Side-chain swaps in a minibinder against an RsiG-like protein

The target is an RsiG-like domain-containing protein from Acidimicrobiales.

Target sequence: MPDPAELDDLTALSLEDVRARRDACVGEETGLSYLRRMVQGPLDIVRHELARRADGSGPSDLAGLVASLPETLGEQARPAGTGRLVQTLEPTDLDPELVAELGVIASAHRMAAVPEMSDADLTAFAEELRDFEGKVSALRQAAFDVIDALQAEITRRYRTGEASVETLLET

Starting binder: DDDDDDDLSEKEKQMLLLAFSIFWEMLLKSGNPELFEEFLNKKGDKFPPKVIKLLKKLFNYFVGRR

This is the structural model for those sequences.
Amino acid sequence: MPDPAELDDLTALSLEDVRARRDACVGEETGLSYLRRMVQGPLDIVRHELARRADGSGPSDLAGLVASLPETLGEQARPAGTGRLVQTLEPTDLDPELVAELGVIASAHRMAAVPEMSDADLTAFAEELRDFEGKVSALRQAAFDVIDALQAEITRRYRTGEASVETLLET
Amino acid sequence: DDDDDDDLSEKEKQMLLLAFSIFWEMLLKSGNPELFEEFLNKKGDKFPPKVIKLLKKLFNYFVGRR
Repeated sequence: MPDPAELDDLTALSLEDVRARRDACVGEETGLSYLRRMVQGPLDIVRHELARRADGSGPSDLAGLVASLPETLGEQARPAGTGRLVQTLEPTDLDPELVAELGVIASAHRMAAVPEMSDADLTAFAEELRDFEGKVSALRQAAFDVIDALQAEITRRYRTGEASVETLLET
Repeated sequence: DDDDDDDLSEKEKQMLLLAFSIFWEMLLKSGNPELFEEFLNKKGDKFPPKVIKLLKKLFNYFVGRR
């Protein structure tokens, strides 16, 4: 049974306000989904280098590391794998603090140093990347939960006829 | 001059670092990987071909992941 206080809070908002909050959360979720995908690239590179070392290969330079990555060109697995994008990322969808945090964790200089890092430093790097991914995944799930609640309120208003009255007043 | 695609001079390594920094920044901030590809198509002649080849491989690796 839903929390009556939360239900009362949503029902007090205009339809325009409910829609605006839902649209904002959708944008936030879109940005979080993008950041989640983007941290996985560096994490894969770090894991690849650790695997190379376990095979007895010595450290390599950045050029060698990039050359040894699996080929994905003809096997493209696109993040939005259709002929048109289902969801468009807007610049305002990205939380600038999260972008800055990922940029510090996986800076270009740190990525370039991967072949020369110790195993301990690489393991710590992987942990930082996984922790960021986990944080973003939790925020992403929270955004989905809010979107679901706002959508349910919109649906309730159309089902009960409340949305028809509000639409006539706004138009 | 050795044309082995696997070997980069120190200057070329520095160029790869710079170009990767631009790539990473654009990818993080725009969310549109096609913008970086357009950048390379328009400005790629300012980078050695060896560097561009490695950047394109790295770009496709990040874009092709799920």

All structures and outcomes here are computed predictions rather than measurements, and real binding may differ.

1. E25N/F62M is predicted to be advantageous. In binder helix 3, F62 lies against target G41, P42 and I45; the flexible methionine gives up G41 and reaches target M111. Binder position 25, in helix 1, has no lasting contact either way, so M62 is the likelier contributor, though neither swap is isolated. This candidate becomes the template, the running best on which further swaps are made.

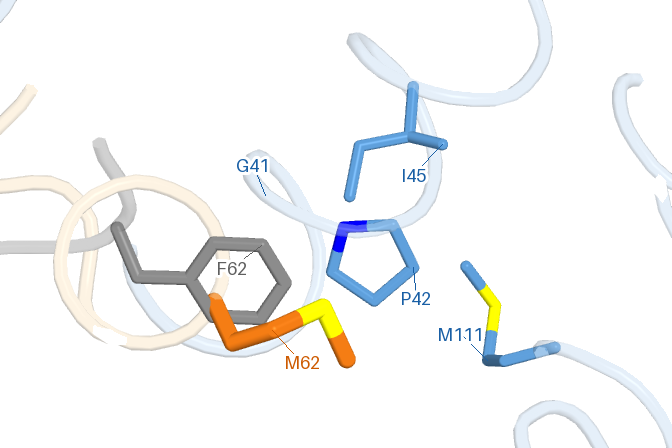
F62M beside target G41, P42, I45 and M111, with the old side chain gray, the new one orange and target residues blue. Dashes in these pictures mark polar contacts in a single prediction; the discussion ignores those that don't recur across predictions.

2. With L58V/M62F, predicted affinity is lower, and the template stays. The candidate cannot be placed reliably on the target, so its contacts are unknown. It restores the earlier phenylalanine and shortens helix 3's L58, which may leave that side chain unable to reach target V66.

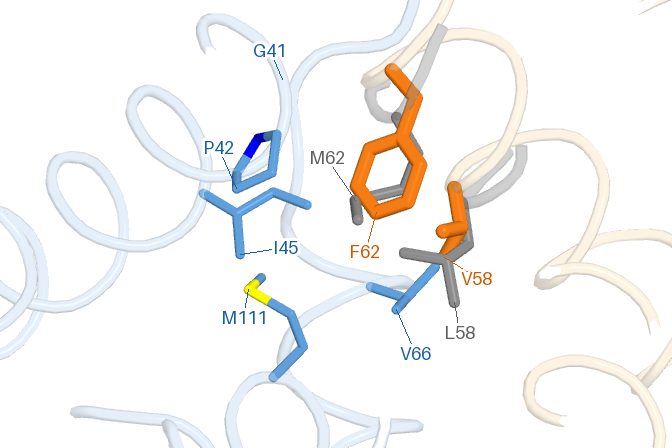
L58V/M62F overlaid on the template's pose, near target P42, I45, V66 and M111.

3. Computed binding goes down for K13H/L54E, and no dependable complex emerges. In the template, helix 1's K13 forms a salt bridge with target D61, while helix 3's L54 covers target A63, V66 and A67. Mostly neutral histidine would weaken the charge pair, and glutamate would put a charge on a nonpolar patch.

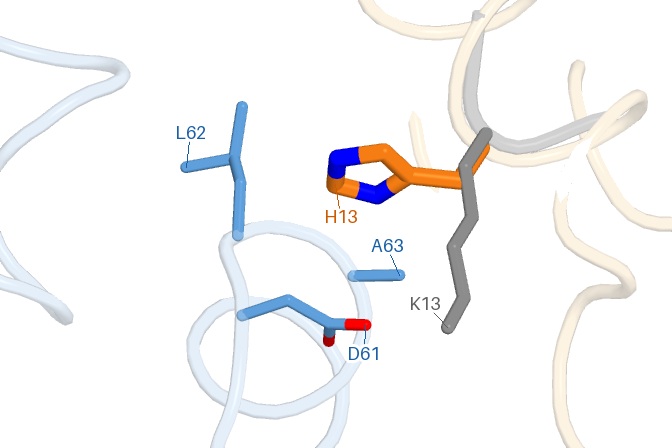
K13H overlaid on the template's pose, near target D61, L62 and A63.

4. K13R/L16I, both in helix 1, is predicted to be damaging. The binder shifts, and arginine pairs with target E49 instead of D61, close to the like charge of target R52. Isoleucine loses the leucine's contact with target A63. Even swaps that preserve charge or hydrophobicity can rearrange a modelled interface.

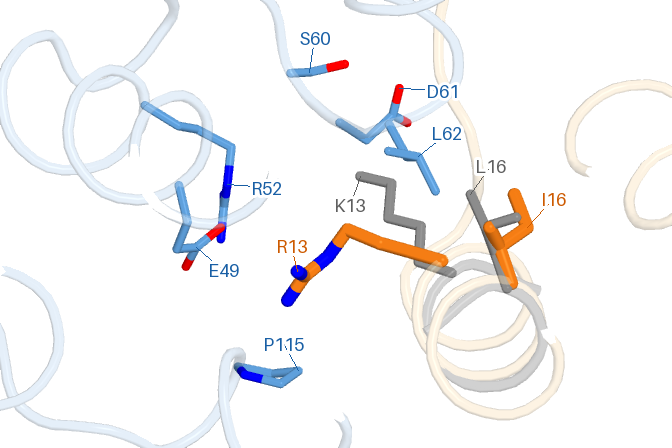
K13R/L16I near target E49, R52, D61 and L62, with the template overlaid on the new pose.

5. D45H/K56R is predicted to be tolerated, with no clear gain, and is not kept. These binder positions, in helices 2 and 3, make no persistent target contact before or after, which probably explains the indifference.

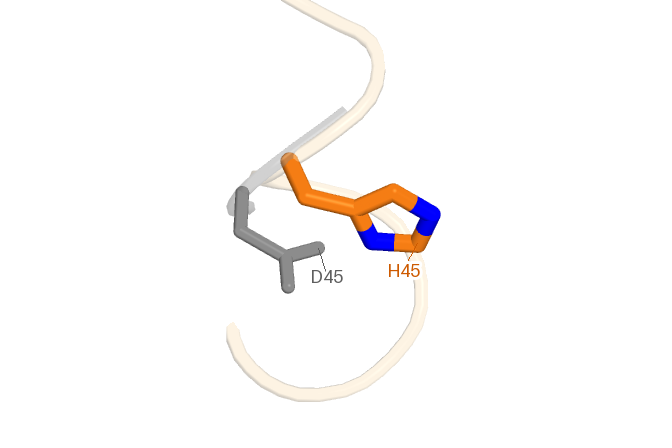
D45H, with no target residue near enough to draw.

6. Predicted affinity is about the same with S21V/L28M, so the template stands. Along helix 1, valine settles against target A108, which serine only grazes, and methionine adds target G103 to the leucine's M38 and L102. Binder K57 and Y61 each lose a hydrogen bond to the target backbone, possibly offsetting the extra packing.

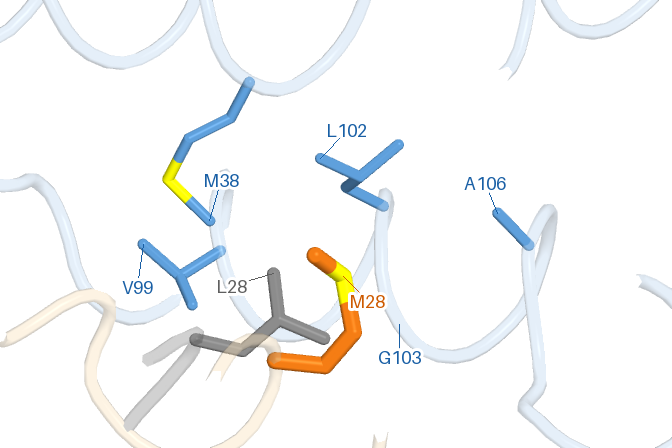
L28M among target M38, V99, L102 and G103.

7. For L17K/S21V, computed binding goes up. Valine again meets target A108, a small nonpolar partner. In the same helix, L17 only brushes target L62 and A112, whereas lysine rests against A112, plausibly using its long hydrocarbon stem. Since S21V brings no net gain alongside L28M, the benefit may come from lysine or from the combination. Both swaps enter the template.

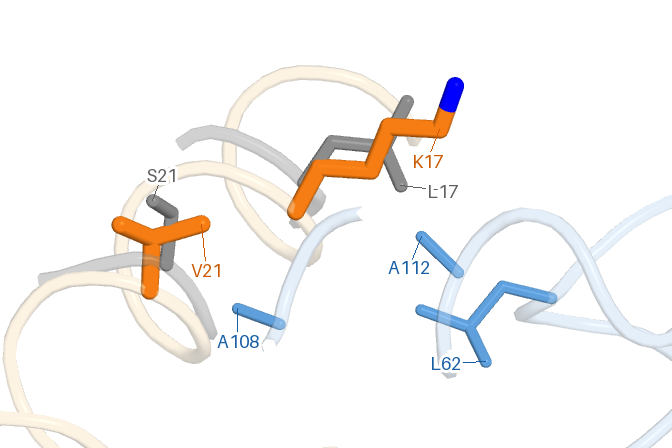
L17K/S21V beside target L62, A108 and A112.

8. D3Y/W24F lowers predicted affinity. Helix 1's W24 contacts target M38, P42 and A108 and hydrogen-bonds to the backbone of target A106. Phenylalanine touches target A108 and M111, but it is smaller and has no ring NH to donate that bond. Binder loop position 3 stays unengaged, making the lost tryptophan the probable cause.

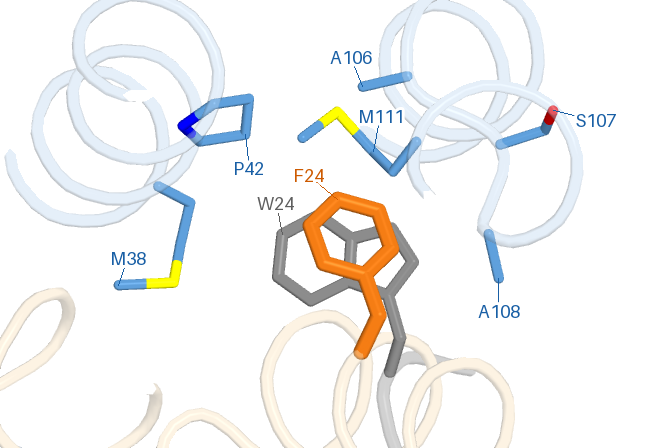
W24F among target M38, P42, A106, A108 and M111.

9. L27K/R65K is predicted to be severely damaging, and the binder finds no trustworthy placement. Helix 1's L27 sits against target M38, while the binder's loop residue R65 has no regular partner. The likeliest explanation is that a charged lysine is poorly accommodated beside the nonpolar methionine.

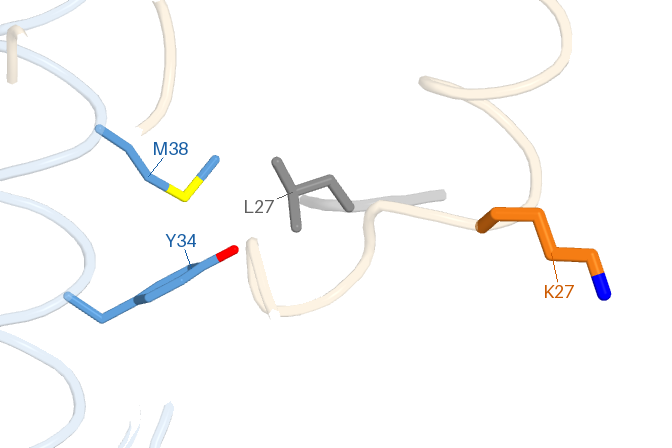
L27K overlaid on the template's pose, near target Y34 and M38.

10. Computed binding goes down with L28V/R66Q. The shorter valine keeps target L102 but loses M38, and glutamine at the binder's tail gives up the arginine's contact with target T72. Binder M62 also leaves target I45 and M111. A new salt bridge from binder K17 to target E116 apparently cannot make up for these losses.

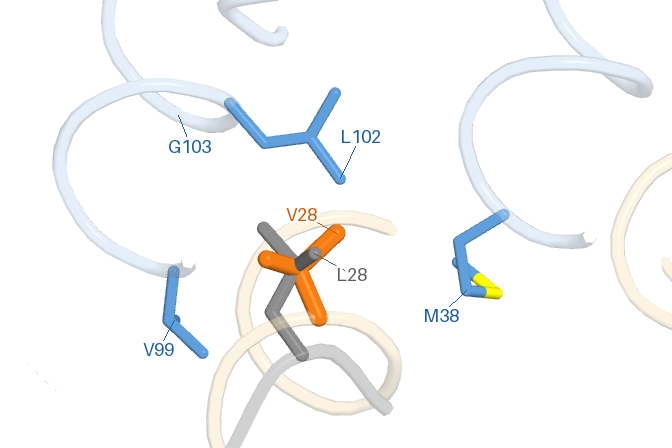
L28V beside target M38, V99, L102 and G103.

11. L58F/R65G has lower predicted affinity. Phenylalanine meets target I45 in place of V66, and neighboring binder K57 loses both its packing and its hydrogen bond with V66. The bulky ring may unsettle this stretch of helix 3. Binder position 65 remains without a steady partner, although glycine could loosen the tail.

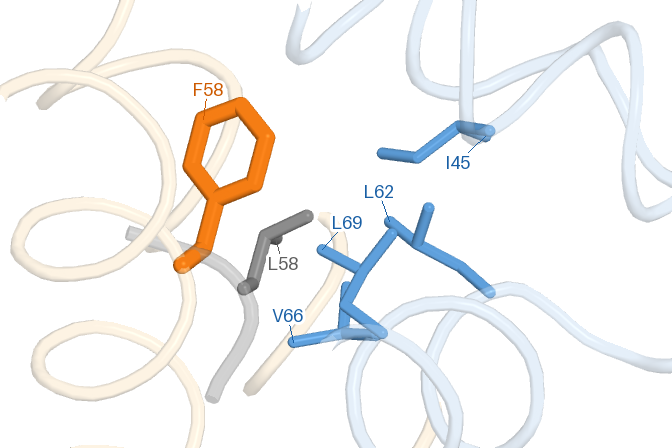
L58F among target I45, L62, V66 and L69.

12. L27W/K57N leaves computed binding essentially unchanged and is not carried forward. Asparagine loses the lysine's hydrogen bonds to the backbone of target V66, A67 and L69 and its salt bridge to target E71. Tryptophan only skims target Y34 and M38. The binder shifts, however, bringing its K17 and F20 against target L62, which may compensate for the lost contacts.

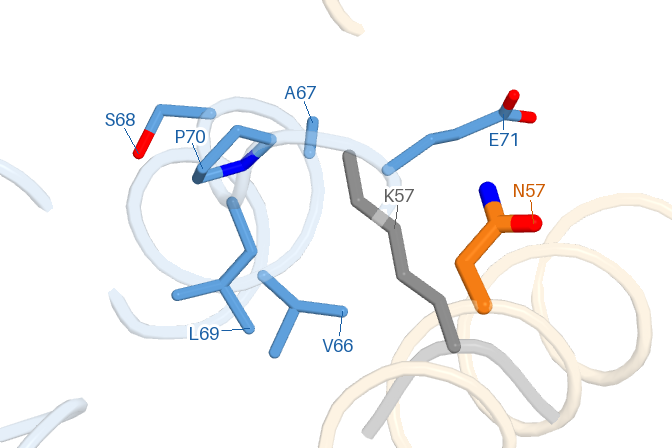
K57N beside target V66, A67, L69 and E71.

13. K13M/R66Q is predicted to be damaging. Methionine still touches target D61 but, being uncharged, cannot form the salt bridge. Glutamine trades the arginine's contact with target T72 for a glancing one with Q87. Either swap could be responsible, as each removes a positive side chain facing an acidic target.

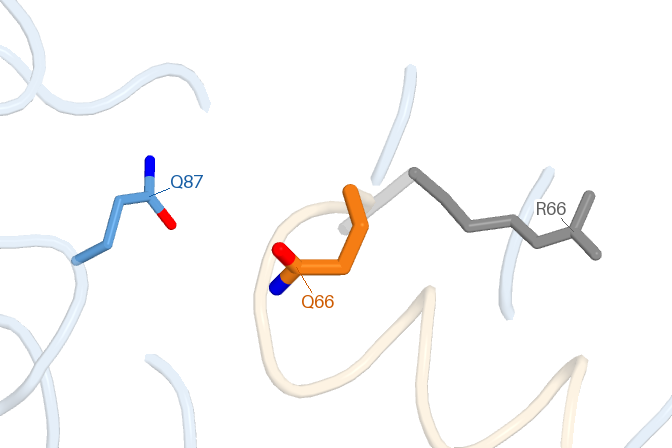
R66Q near target Q87, with the template overlaid on the new pose.

14. Predicted affinity is lower for L28W/L58F. Both rings keep the leucines' partners, with tryptophan adding target V99 and G103 and phenylalanine adding target I45. Yet binder K57 and Y61 lose hydrogen bonds to the backbone of target V66 and P70, respectively. Extra bulk may buy local contact at the expense of the overall fit.

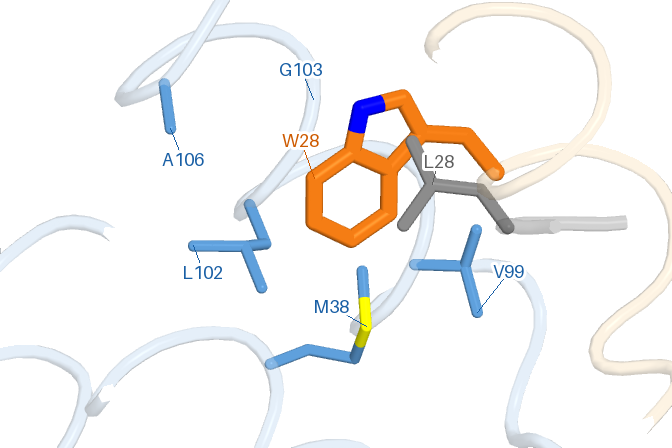
L28W among target M38, V99, L102 and G103.

15. With K13M/L54W, computed binding goes down sharply, and the bound arrangement is uncertain. K13M also appears in candidate 13, which suffers less, so suspicion falls on L54W. Tryptophan may be too large for the space leucine occupies against target A63, V66 and A67.

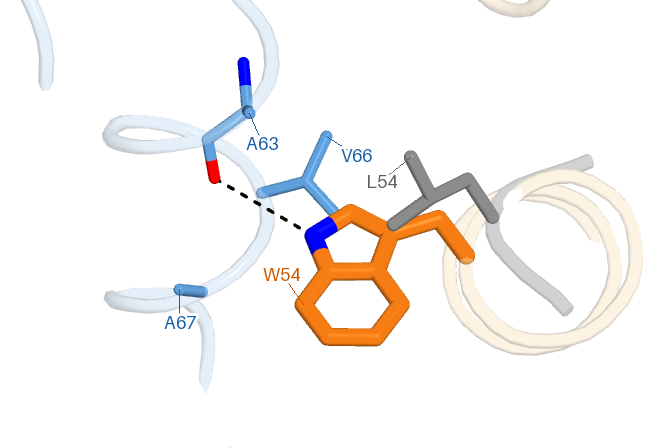
L54W beside target A63, V66 and A67.

16. E34R/M62S gives much lower predicted affinity, with no reliable docking. Small, polar serine is unlikely to replace the methionine's hydrophobic contact with target P42, I45 and M111. Binder E34, in helix 2, has no stable target contact, although an effect of reversing its charge cannot be excluded.

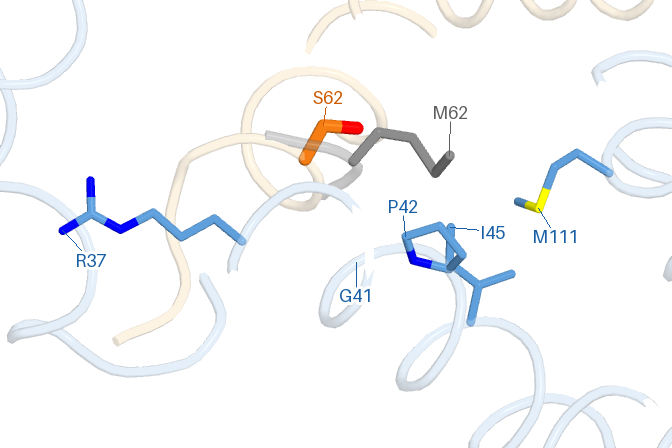
M62S near target P42, I45 and M111.

17. V21A/L27F is predicted to be strongly advantageous, and both swaps join the template. Phenylalanine keeps the leucine's contact with target M38, and aromatic rings often pair well with methionine sulfur. Alanine retains only a light touch on target A108. Elsewhere, binder L58 gains target L62, binder R66 gains target Q40, and the backbone of binder V63 hydrogen-bonds to target Y34. Some packing is lost, including binder M62 against target I45. These contacts do not fully explain so large a gain or single out either swap.

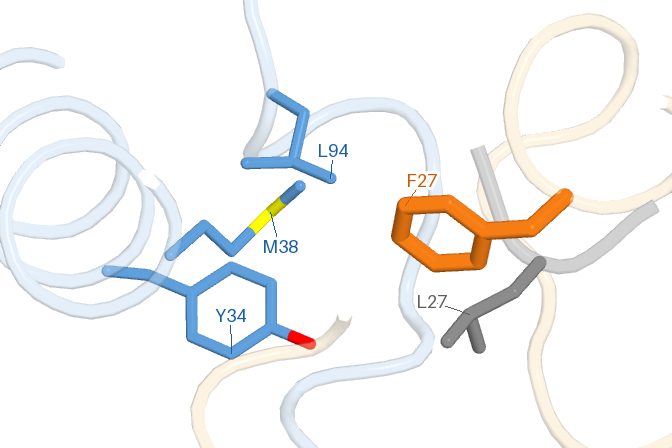
L27F beside target Y34, M38 and L94.

Candidate 17 is the best design overall. It carries L17K/S21A/E25N/L27F/F62M relative to the start, with far higher predicted affinity and a confidently modelled interface.

Final binder: DDDDDDDLSEKEKQMLKLAFAIFWNMFLKSGNPELFEEFLNKKGDKFPPKVIKLLKKLFNYMVGRR

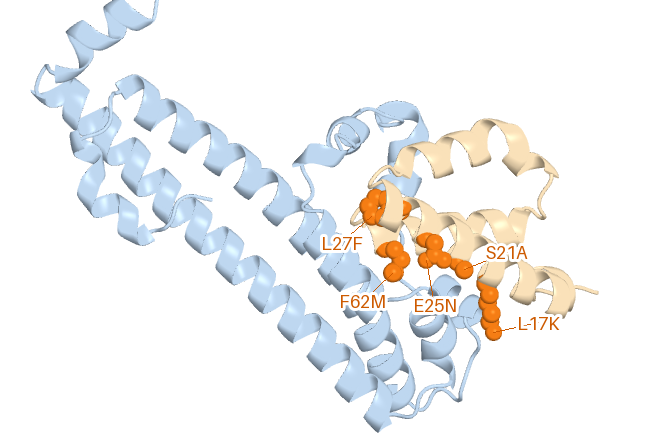
The final complex, with the target pale blue, the binder pale orange and side chains that differ from the start as orange spheres.

Against this target, the predictions favor a hydrophobic face on helices 1 and 3, supported by polar contacts. Because the swaps come in pairs, preferences at single positions are inferences. On binder helix 1, the favored residues are K13 to pair with target D61, L16 against target L62 and A63, F20 against target A108 and M111, W24 to bond with the target's A106 backbone, and F27 against target M38, accompanied by a small residue at 21.

On binder helix 3, the predictions favor leucines at 54 and 58 around target V66 and methionine at 62 against target P42 and M111. Binder K57 and Y61 bond to the target backbone, though K57 appears replaceable when the binder shifts, and the tail's R66 pairs with target D44. The predictions argue against charge at binder position 27 or 54, bulky rings at 54 or 58, smaller side chains at 24, 28, 58 or 62, and losing the salt bridge to target D61.